The target is a bacterial DUF2958 domain-containing protein, possibly one domain of a longer chain. Its binding site spans several strands and nearby loops, where exposed aromatic side chains lie among many glutamates. The binder is a 76-residue miniprotein.

Target sequence: MQLLTKEIEKKLPKLHSQEEVSNPKIIVKFFHPLSSWTWFVVEGGIDPDGDWLFFGLVDGFEKELGYFSLKELKEIRVRGIGIERDKFFGYDHRLEEFN

Starting binder: NIKRQPEQAEKVYLAMKEIIENPSPESIKKIVKKYLADVPEERQKKGAQALIDYFKAGGNTMQEGQSLLYSAVFRQ

The two are predicted to dock like this:
């Protein structure tokens, strides 16, 4: 499935732009259907290599703010199953809801 | 603890991006020191050891590696 759509690209604040925002808006949620890992994205931009770099809340071993790239997400496989975008998440959520 | 500063997260990301391409114990120690020099040496050693153990156990992801390194270095 397509993880990063044109609509999401247009909505993503640039990397580092939300540093002064205490409760930033979540733009997109990615998840793995067979694991507990979830990624809540608040910022993103293209790096010099042409890959998208994201910043957001990673709900994995623990809940942590961190960086992750589109290429890294696309490469994740558990029993042959890849990362999915939550099509029903919407744009009305903020980071502290999931802390 | 769910908050960490973006600058700390960026240092962890950059370290892991370099480490994952050559995850030998010597490389891990060198790269952790390179990106996390301003962190107490005891914590640098803890972070390096967490990654050494992770890769020896067959770990291979940016996401897991970043979480383990960040936790060992910054979370206490």
């Amino acid at each position: 499935m397509q993880l990063l759509t044109k609509e999401i690209e247009k909505k993503l604040p640039k990397l580092h732009s939300q540093e002064e925002v205490s409760n930033p808006k979540i733009i997109v949620k990615f998840f793995h259907p067979l694991s507990s890992w979830t990624w809540f994205v608040v910022e993103g931009g293209i790096d010099p290599d042409g890959d998208w770099l994201f910043f957001g809340l990673v709900d994995g071993f623990e809940k942590e703010l961190g960086y992750f790239s589109l290429k890294e997400l696309k490469e994740i496989r558990v029993r042959g199953i890849g990362i999915e975008r939550d099509k029903f998440f919407g744009y009305d959520h903020r980071l502290e809801e999931f802390n | 603890n769910i908050k960490r500063q973006p600058e700390q997260a960026e240092k962890v990301y950059l370290a892991m991006k370099e480490i994952i391409e050559n995850p030998s114990p010597e490389s891990i120690k060198k790269i952790v020191k390179k990106y996390l020099a301003d962190v107490p040496e005891e914590r640098q050693k803890k972070g390096a050891q967490a990654l050494i153990d992770y890769f020896k156990a067959g770990g291979n992801t940016m996401q897991e590696g970043q979480s383990l390194l960040y936790s060992a270095v910054f979370r206490q």

Every structure and outcome described here is computed, not measured.

At the start, the binder's first helix lies across target F55, L65 and Y67. Its fourth helix meets target W37, W39, F61 and E72, and binder R75, in a loop, pairs with target E62 and E64. Mutations always refer to the binder.

## Step 1: K3D

Against the starting design, the K3D variant is predicted to tie on affinity. Neither lysine nor aspartate at this first-helix position makes steady contact with the target, which may be why reversing the charge matters little. The mutation is not kept.

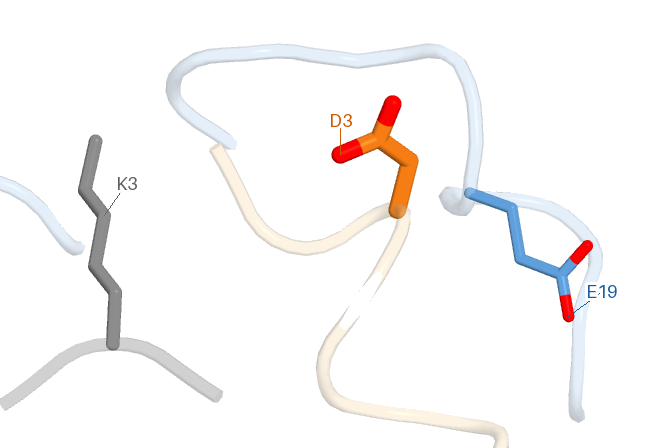
K3D near target E19, with the old side chain in gray, the new one in orange and the target in blue. Only one of the repeated predictions is pictured each time, with dashes for its possible hydrogen bonds; the text counts only contacts that most of the models share.

## Step 2: L68V and R75E

Under L68V and R75E, predicted binding is worse. Binder L68, in the fourth helix, rests against target F61, while R75 forms salt bridges with target E62 and E64. A shorter hydrophobe and an acid facing acids could both hurt, but the variant cannot be placed reliably, so its contacts are unknown. Both mutations are dropped.

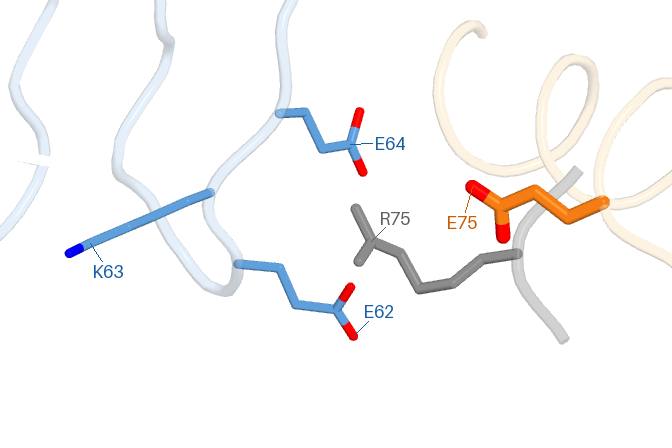
R75E with target E62, K63 and E64.

## Step 3: R4K and A9T

The binder with R4K and A9T is a comparable hit to the best design so far, by prediction. In the first helix, K4 lacks the arginine's contact with target L65, while T9 touches target L65 and G66 as well as the alanine's partner, Y67. Gains and losses may offset each other. The starting design stays.

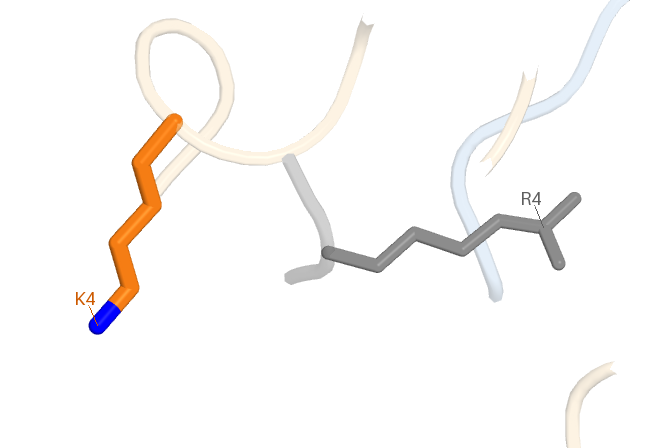
R4K, with no target residue close enough to be drawn.

## Step 4: S67Q

Introduce S67Q and what you get is a large predicted improvement in binding. The serine, in the fourth helix, hydrogen-bonds to target E64. The longer glutamine nestles against target W37, F61 and E64 and hydrogen-bonds to the backbone of target V58, F61 and E62. An amide can both donate and accept hydrogen bonds, which plausibly suits this stretch of accessible backbone. This variant becomes the best design so far.

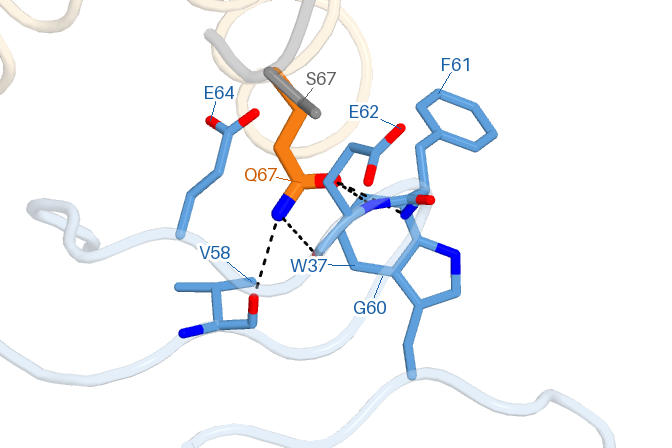
S67Q with target W37, V58, F61, E62 and E64.

## Step 5: Q67F

The model suggests that Q67F leaves affinity far lower than before. Phenylalanine is bulky, and its ring cannot replace the glutamine's hydrogen bonds to the target backbone. That is a likely cause, although the variant's position on the target is too uncertain to check. Glutamine stays.

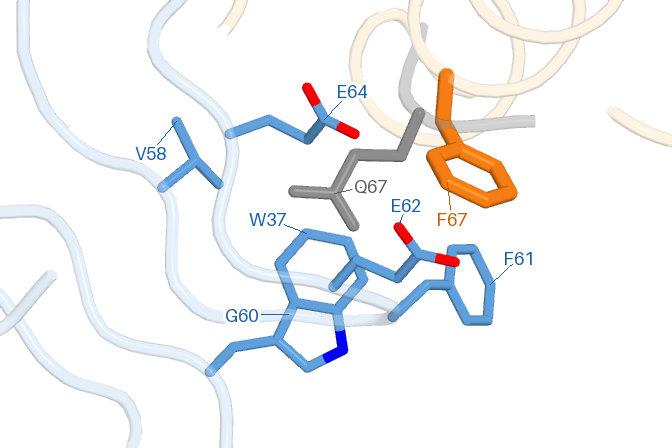
Q67F with target W37, V58, F61, E62 and E64.

## Step 6: P6R

The predicted effect of P6R is strongly favorable for binding. The proline, in the first helix, touches only target F55. Arginine keeps that contact, extends along target H16, E19 and Y67, and forms a salt bridge with target E43. Its long stem and positive tip seem well matched to an aromatic patch bordered by acids, even though binder Y13 loses its hydrogen bond to target E72. P6R is carried forward with S67Q.

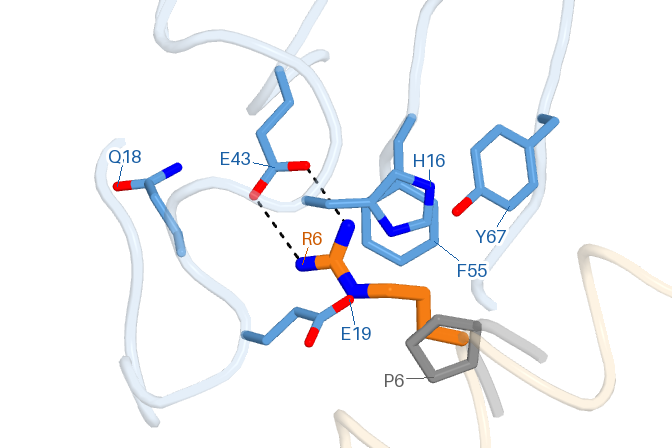
P6R with target H16, E19, E43, F55 and Y67.

## Step 7: E10V and E64N

Against the best design so far, the variant with E10V and E64N loses heavily on predicted affinity. Binder V10, in the first helix, still touches target Y67. Binder N64, in the fourth, retains the glutamate's contact with target F61 but not with W37. The shorter reach may contribute, though the loss cannot be assigned to either mutation alone. Neither is kept.

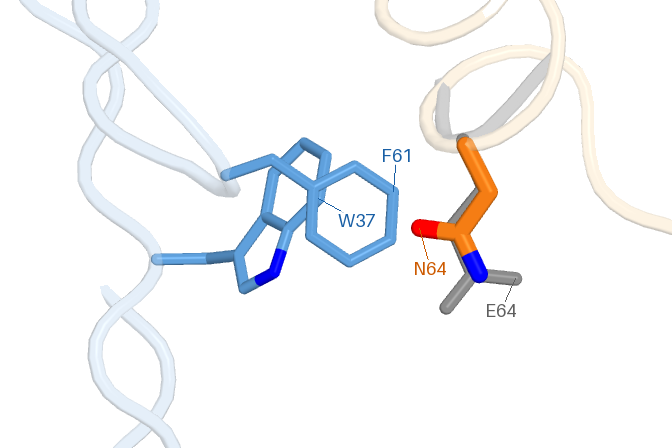
E64N with target W37 and F61.

## Step 8: I2V and Y13E

Under I2V and Y13E, both in the first helix, binding is expected to be worse. Binder V2 touches target L65 just as isoleucine does. Binder E13 gives up the tyrosine's contact with target L53 and brings a negative charge near target E72, while binder E10 loses touch with target Y67. The contacts point toward Y13E without isolating it. Both mutations are discarded.

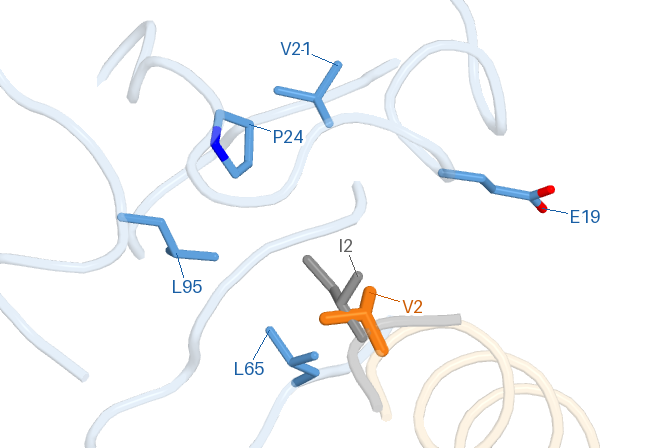
I2V with target E19, V21, P24, L65 and L95.

## Step 9: Q5E

With Q5E, the binder is computed to be about as good a hit as the best design so far. Glutamine and glutamate are nearly the same shape, and both lean on target L65 from the first helix. This contact appears indifferent to the added charge. Glutamine stays.

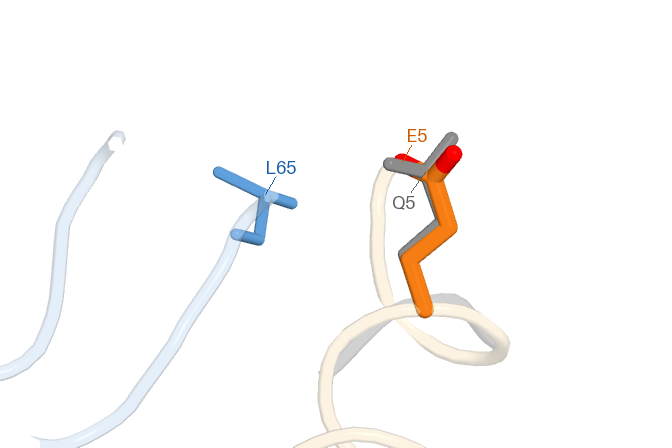
Q5E beside target L65.

## Step 10: Q67Y

Introduce Q67Y and the prediction is a decline in binding. Tyrosine touches target F61 and E62, but its hydroxyl replaces none of the glutamine's backbone hydrogen bonds. Binder E64 also loses target W37, binder L68 loses target F61, and binder R75 loses its salt bridge to target E62. The ring probably crowds its neighbors away, and it is not kept.

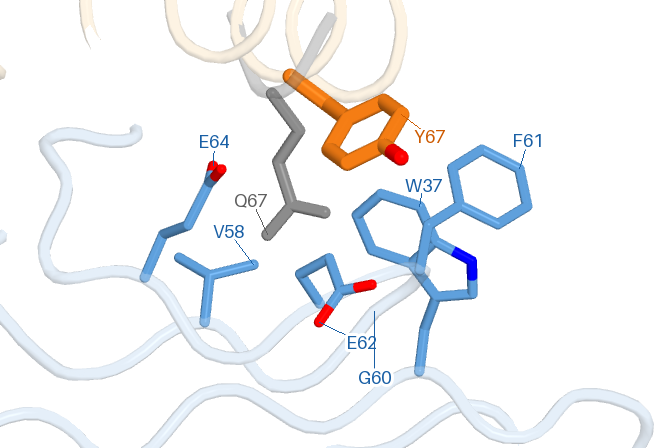
Q67Y with target W37, V58, F61, E62 and E64.

## Step 11: E64R and R75E

The model suggests that E64R with R75E leaves affinity much lower than before. Binder R64 touches target F61 but no longer W37. Binder E75 trades a salt bridge with target E62 for likely repulsion from target E62 and E64, and binder Q67 and L68 also lose contacts. Either charge reversal could be responsible, and both are dropped.

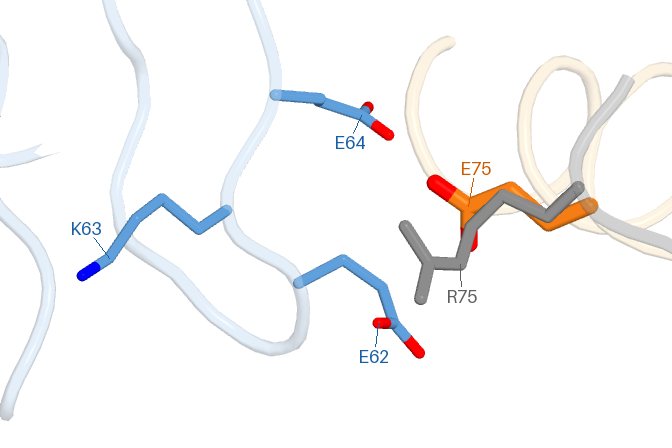
R75E with target E62, K63 and E64.

## Step 12: Q67W

Q67W has an unfavorable computed effect on binding. Tryptophan touches only target F61 and makes none of the glutamine's hydrogen bonds. Binder E64, L68 and Y70 lose their contacts with target W37, F61 and E64, respectively. As with tyrosine, a large ring seems to unseat the fourth helix. Glutamine stays.

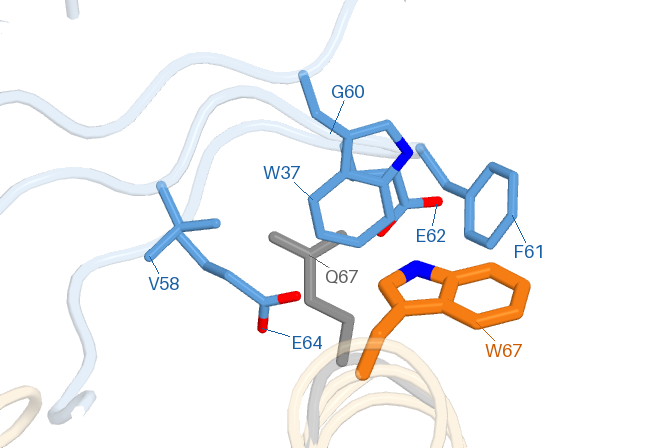
Q67W with target W37, V58, F61, E62 and E64.

## Step 13: Q67I

Against the best design so far, the Q67I variant is predicted to lose on affinity by a wide margin. Isoleucine still meets target W37 and E64, but its side chain cannot hydrogen-bond. Since it is much smaller than the rings, bulk alone seems insufficient to explain the losses here, and missing polar bonds probably matter. The mutation is discarded.

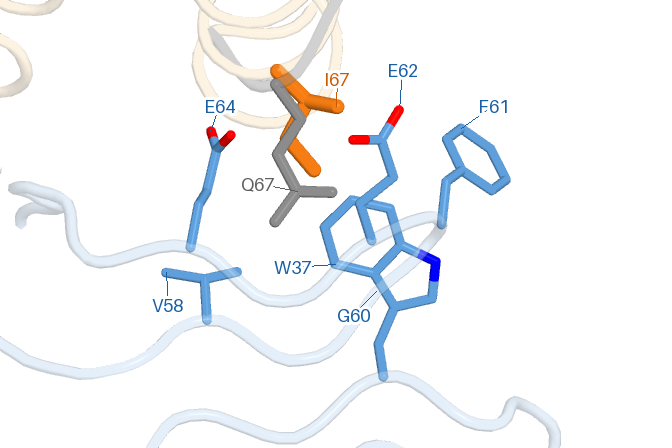
Q67I with target W37, V58, F61, E62 and E64.

## Step 14: L14A and Q67S

Under L14A and Q67S, modelled binding is better. Binder position 14, in the first helix, has no steady target contact before or after. The restored S67 gives up the backbone hydrogen bonds, but touches target F61 and hydrogen-bonds to target E64. Elsewhere, binder R6 gains a hydrogen bond to target Y67, and binder E10 bonds to target H16 and Y67, while binder R75 loses its salt bridge to target E62.

The first helix may be settling more closely, but neither mutation can take the credit alone, and the result does not show that serine beats glutamine. Both are carried forward with P6R.

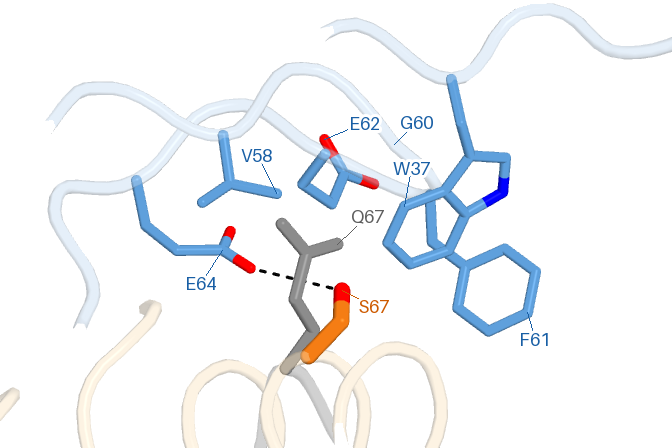
Q67S with target W37, V58, F61, E62 and E64.

## Step 15: L36F

The binder with L36F is predicted to be a comparable hit to the best design so far. This loop position makes no steady target contact with either side chain, so the ring apparently has little to add. Leucine stays.

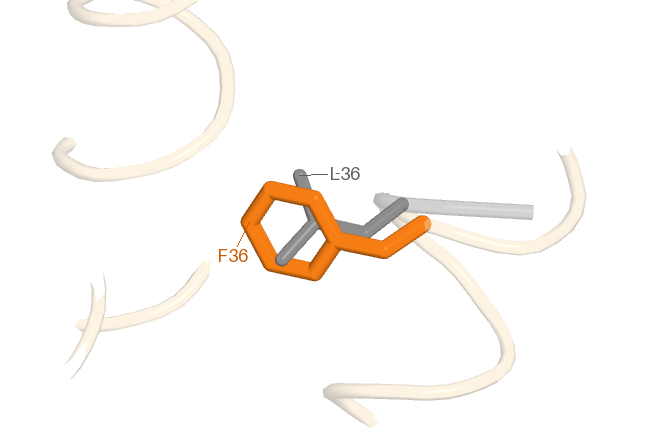
L36F, with no target residue near enough to be shown.

## Step 16: A9G

Introduce A9G and the expected result is a decline in binding. The alanine's methyl group sits against target G66 and Y67, whereas glycine only grazes target L65 and Y67. Removing the methyl probably loosens the fit, and glycine also tends to destabilize helices. Alanine stays.

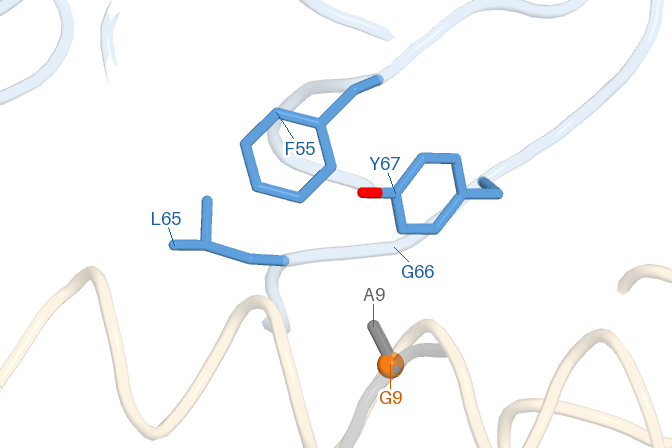
A9G with target F55, L65, G66 and Y67.

## Step 17: E64L

The model suggests that E64L leaves affinity lower than before. Leucine keeps the contact with target F61 but loses W37, and binder S67 and L68 both lose touch with target F61. Asparagine and arginine also miss W37 from this position, so glutamate may fit between the target's rings in a way that extra hydrophobicity cannot replace. It is retained.

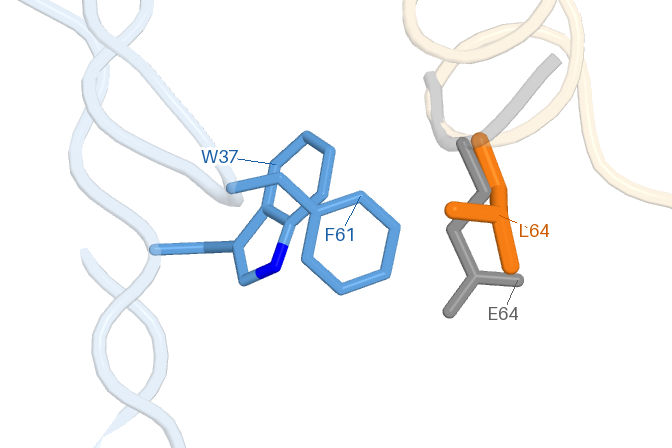
E64L with target W37 and F61.

## Step 18: A9E

The predicted effect of A9E is unfavorable for binding. Glutamate touches target L65 and G66, but loses Y67 and places its charge near target E64. Binder Y70 also loses contact with target E64, and binder R75 its hydrogen bond to the backbone of target K63. Added length and repulsion plausibly disturb a spot suited to a small neutral side chain. Alanine stays.

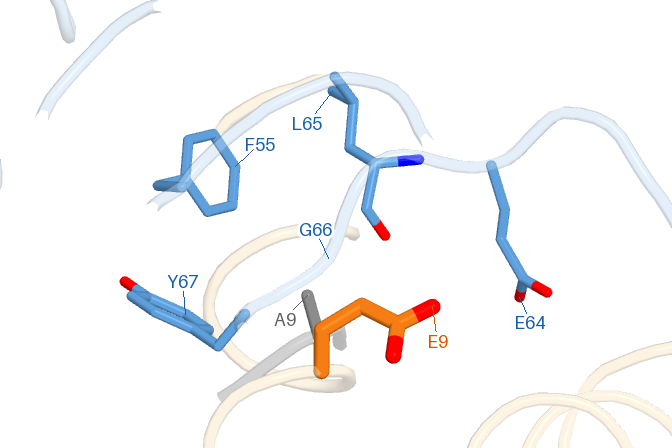
A9E with target F55, E64, L65, G66 and Y67.

## What this target wants

The best design overall comes from step 14. It differs from the start by P6R and L14A, is predicted to bind far better, and has a confidently modelled interface.

Final binder: NIKRQREQAEKVYAAMKEIIENPSPESIKKIVKKYLADVPEERQKKGAQALIDYFKAGGNTMQEGQSLLYSAVFRQ

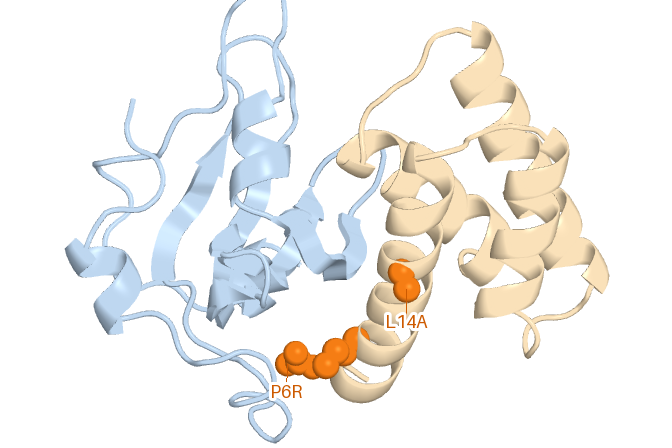
The whole final complex, with the target in pale blue, the binder in pale orange and the side chains that differ from the start as orange spheres.

On the binder's first helix, the predictions favor arginine at position 6, spanning target F55 and Y67 to reach E43. Position 9 suits a small neutral side chain: alanine, or possibly threonine. Binder E10 and Y13 add hydrogen bonds and contacts around target Y67, though both are changed only in paired mutations.

On the fourth helix, they favor glutamate at position 64, against target W37 and F61, and a modestly sized hydrogen-bonding residue at 67, either serine or glutamine. Binder M62, Q63, Q66 and Y70 also contribute contacts but are untested. Binder L68 against target F61, and R75 beside target E62 and E64, appear worth keeping, again on paired evidence only.

The predictions argue against glycine at binder position 9, leucine at 64, and aromatic rings or isoleucine at 67. They also discourage acids at binder positions 9, 13 and 75, each of which faces a target glutamate.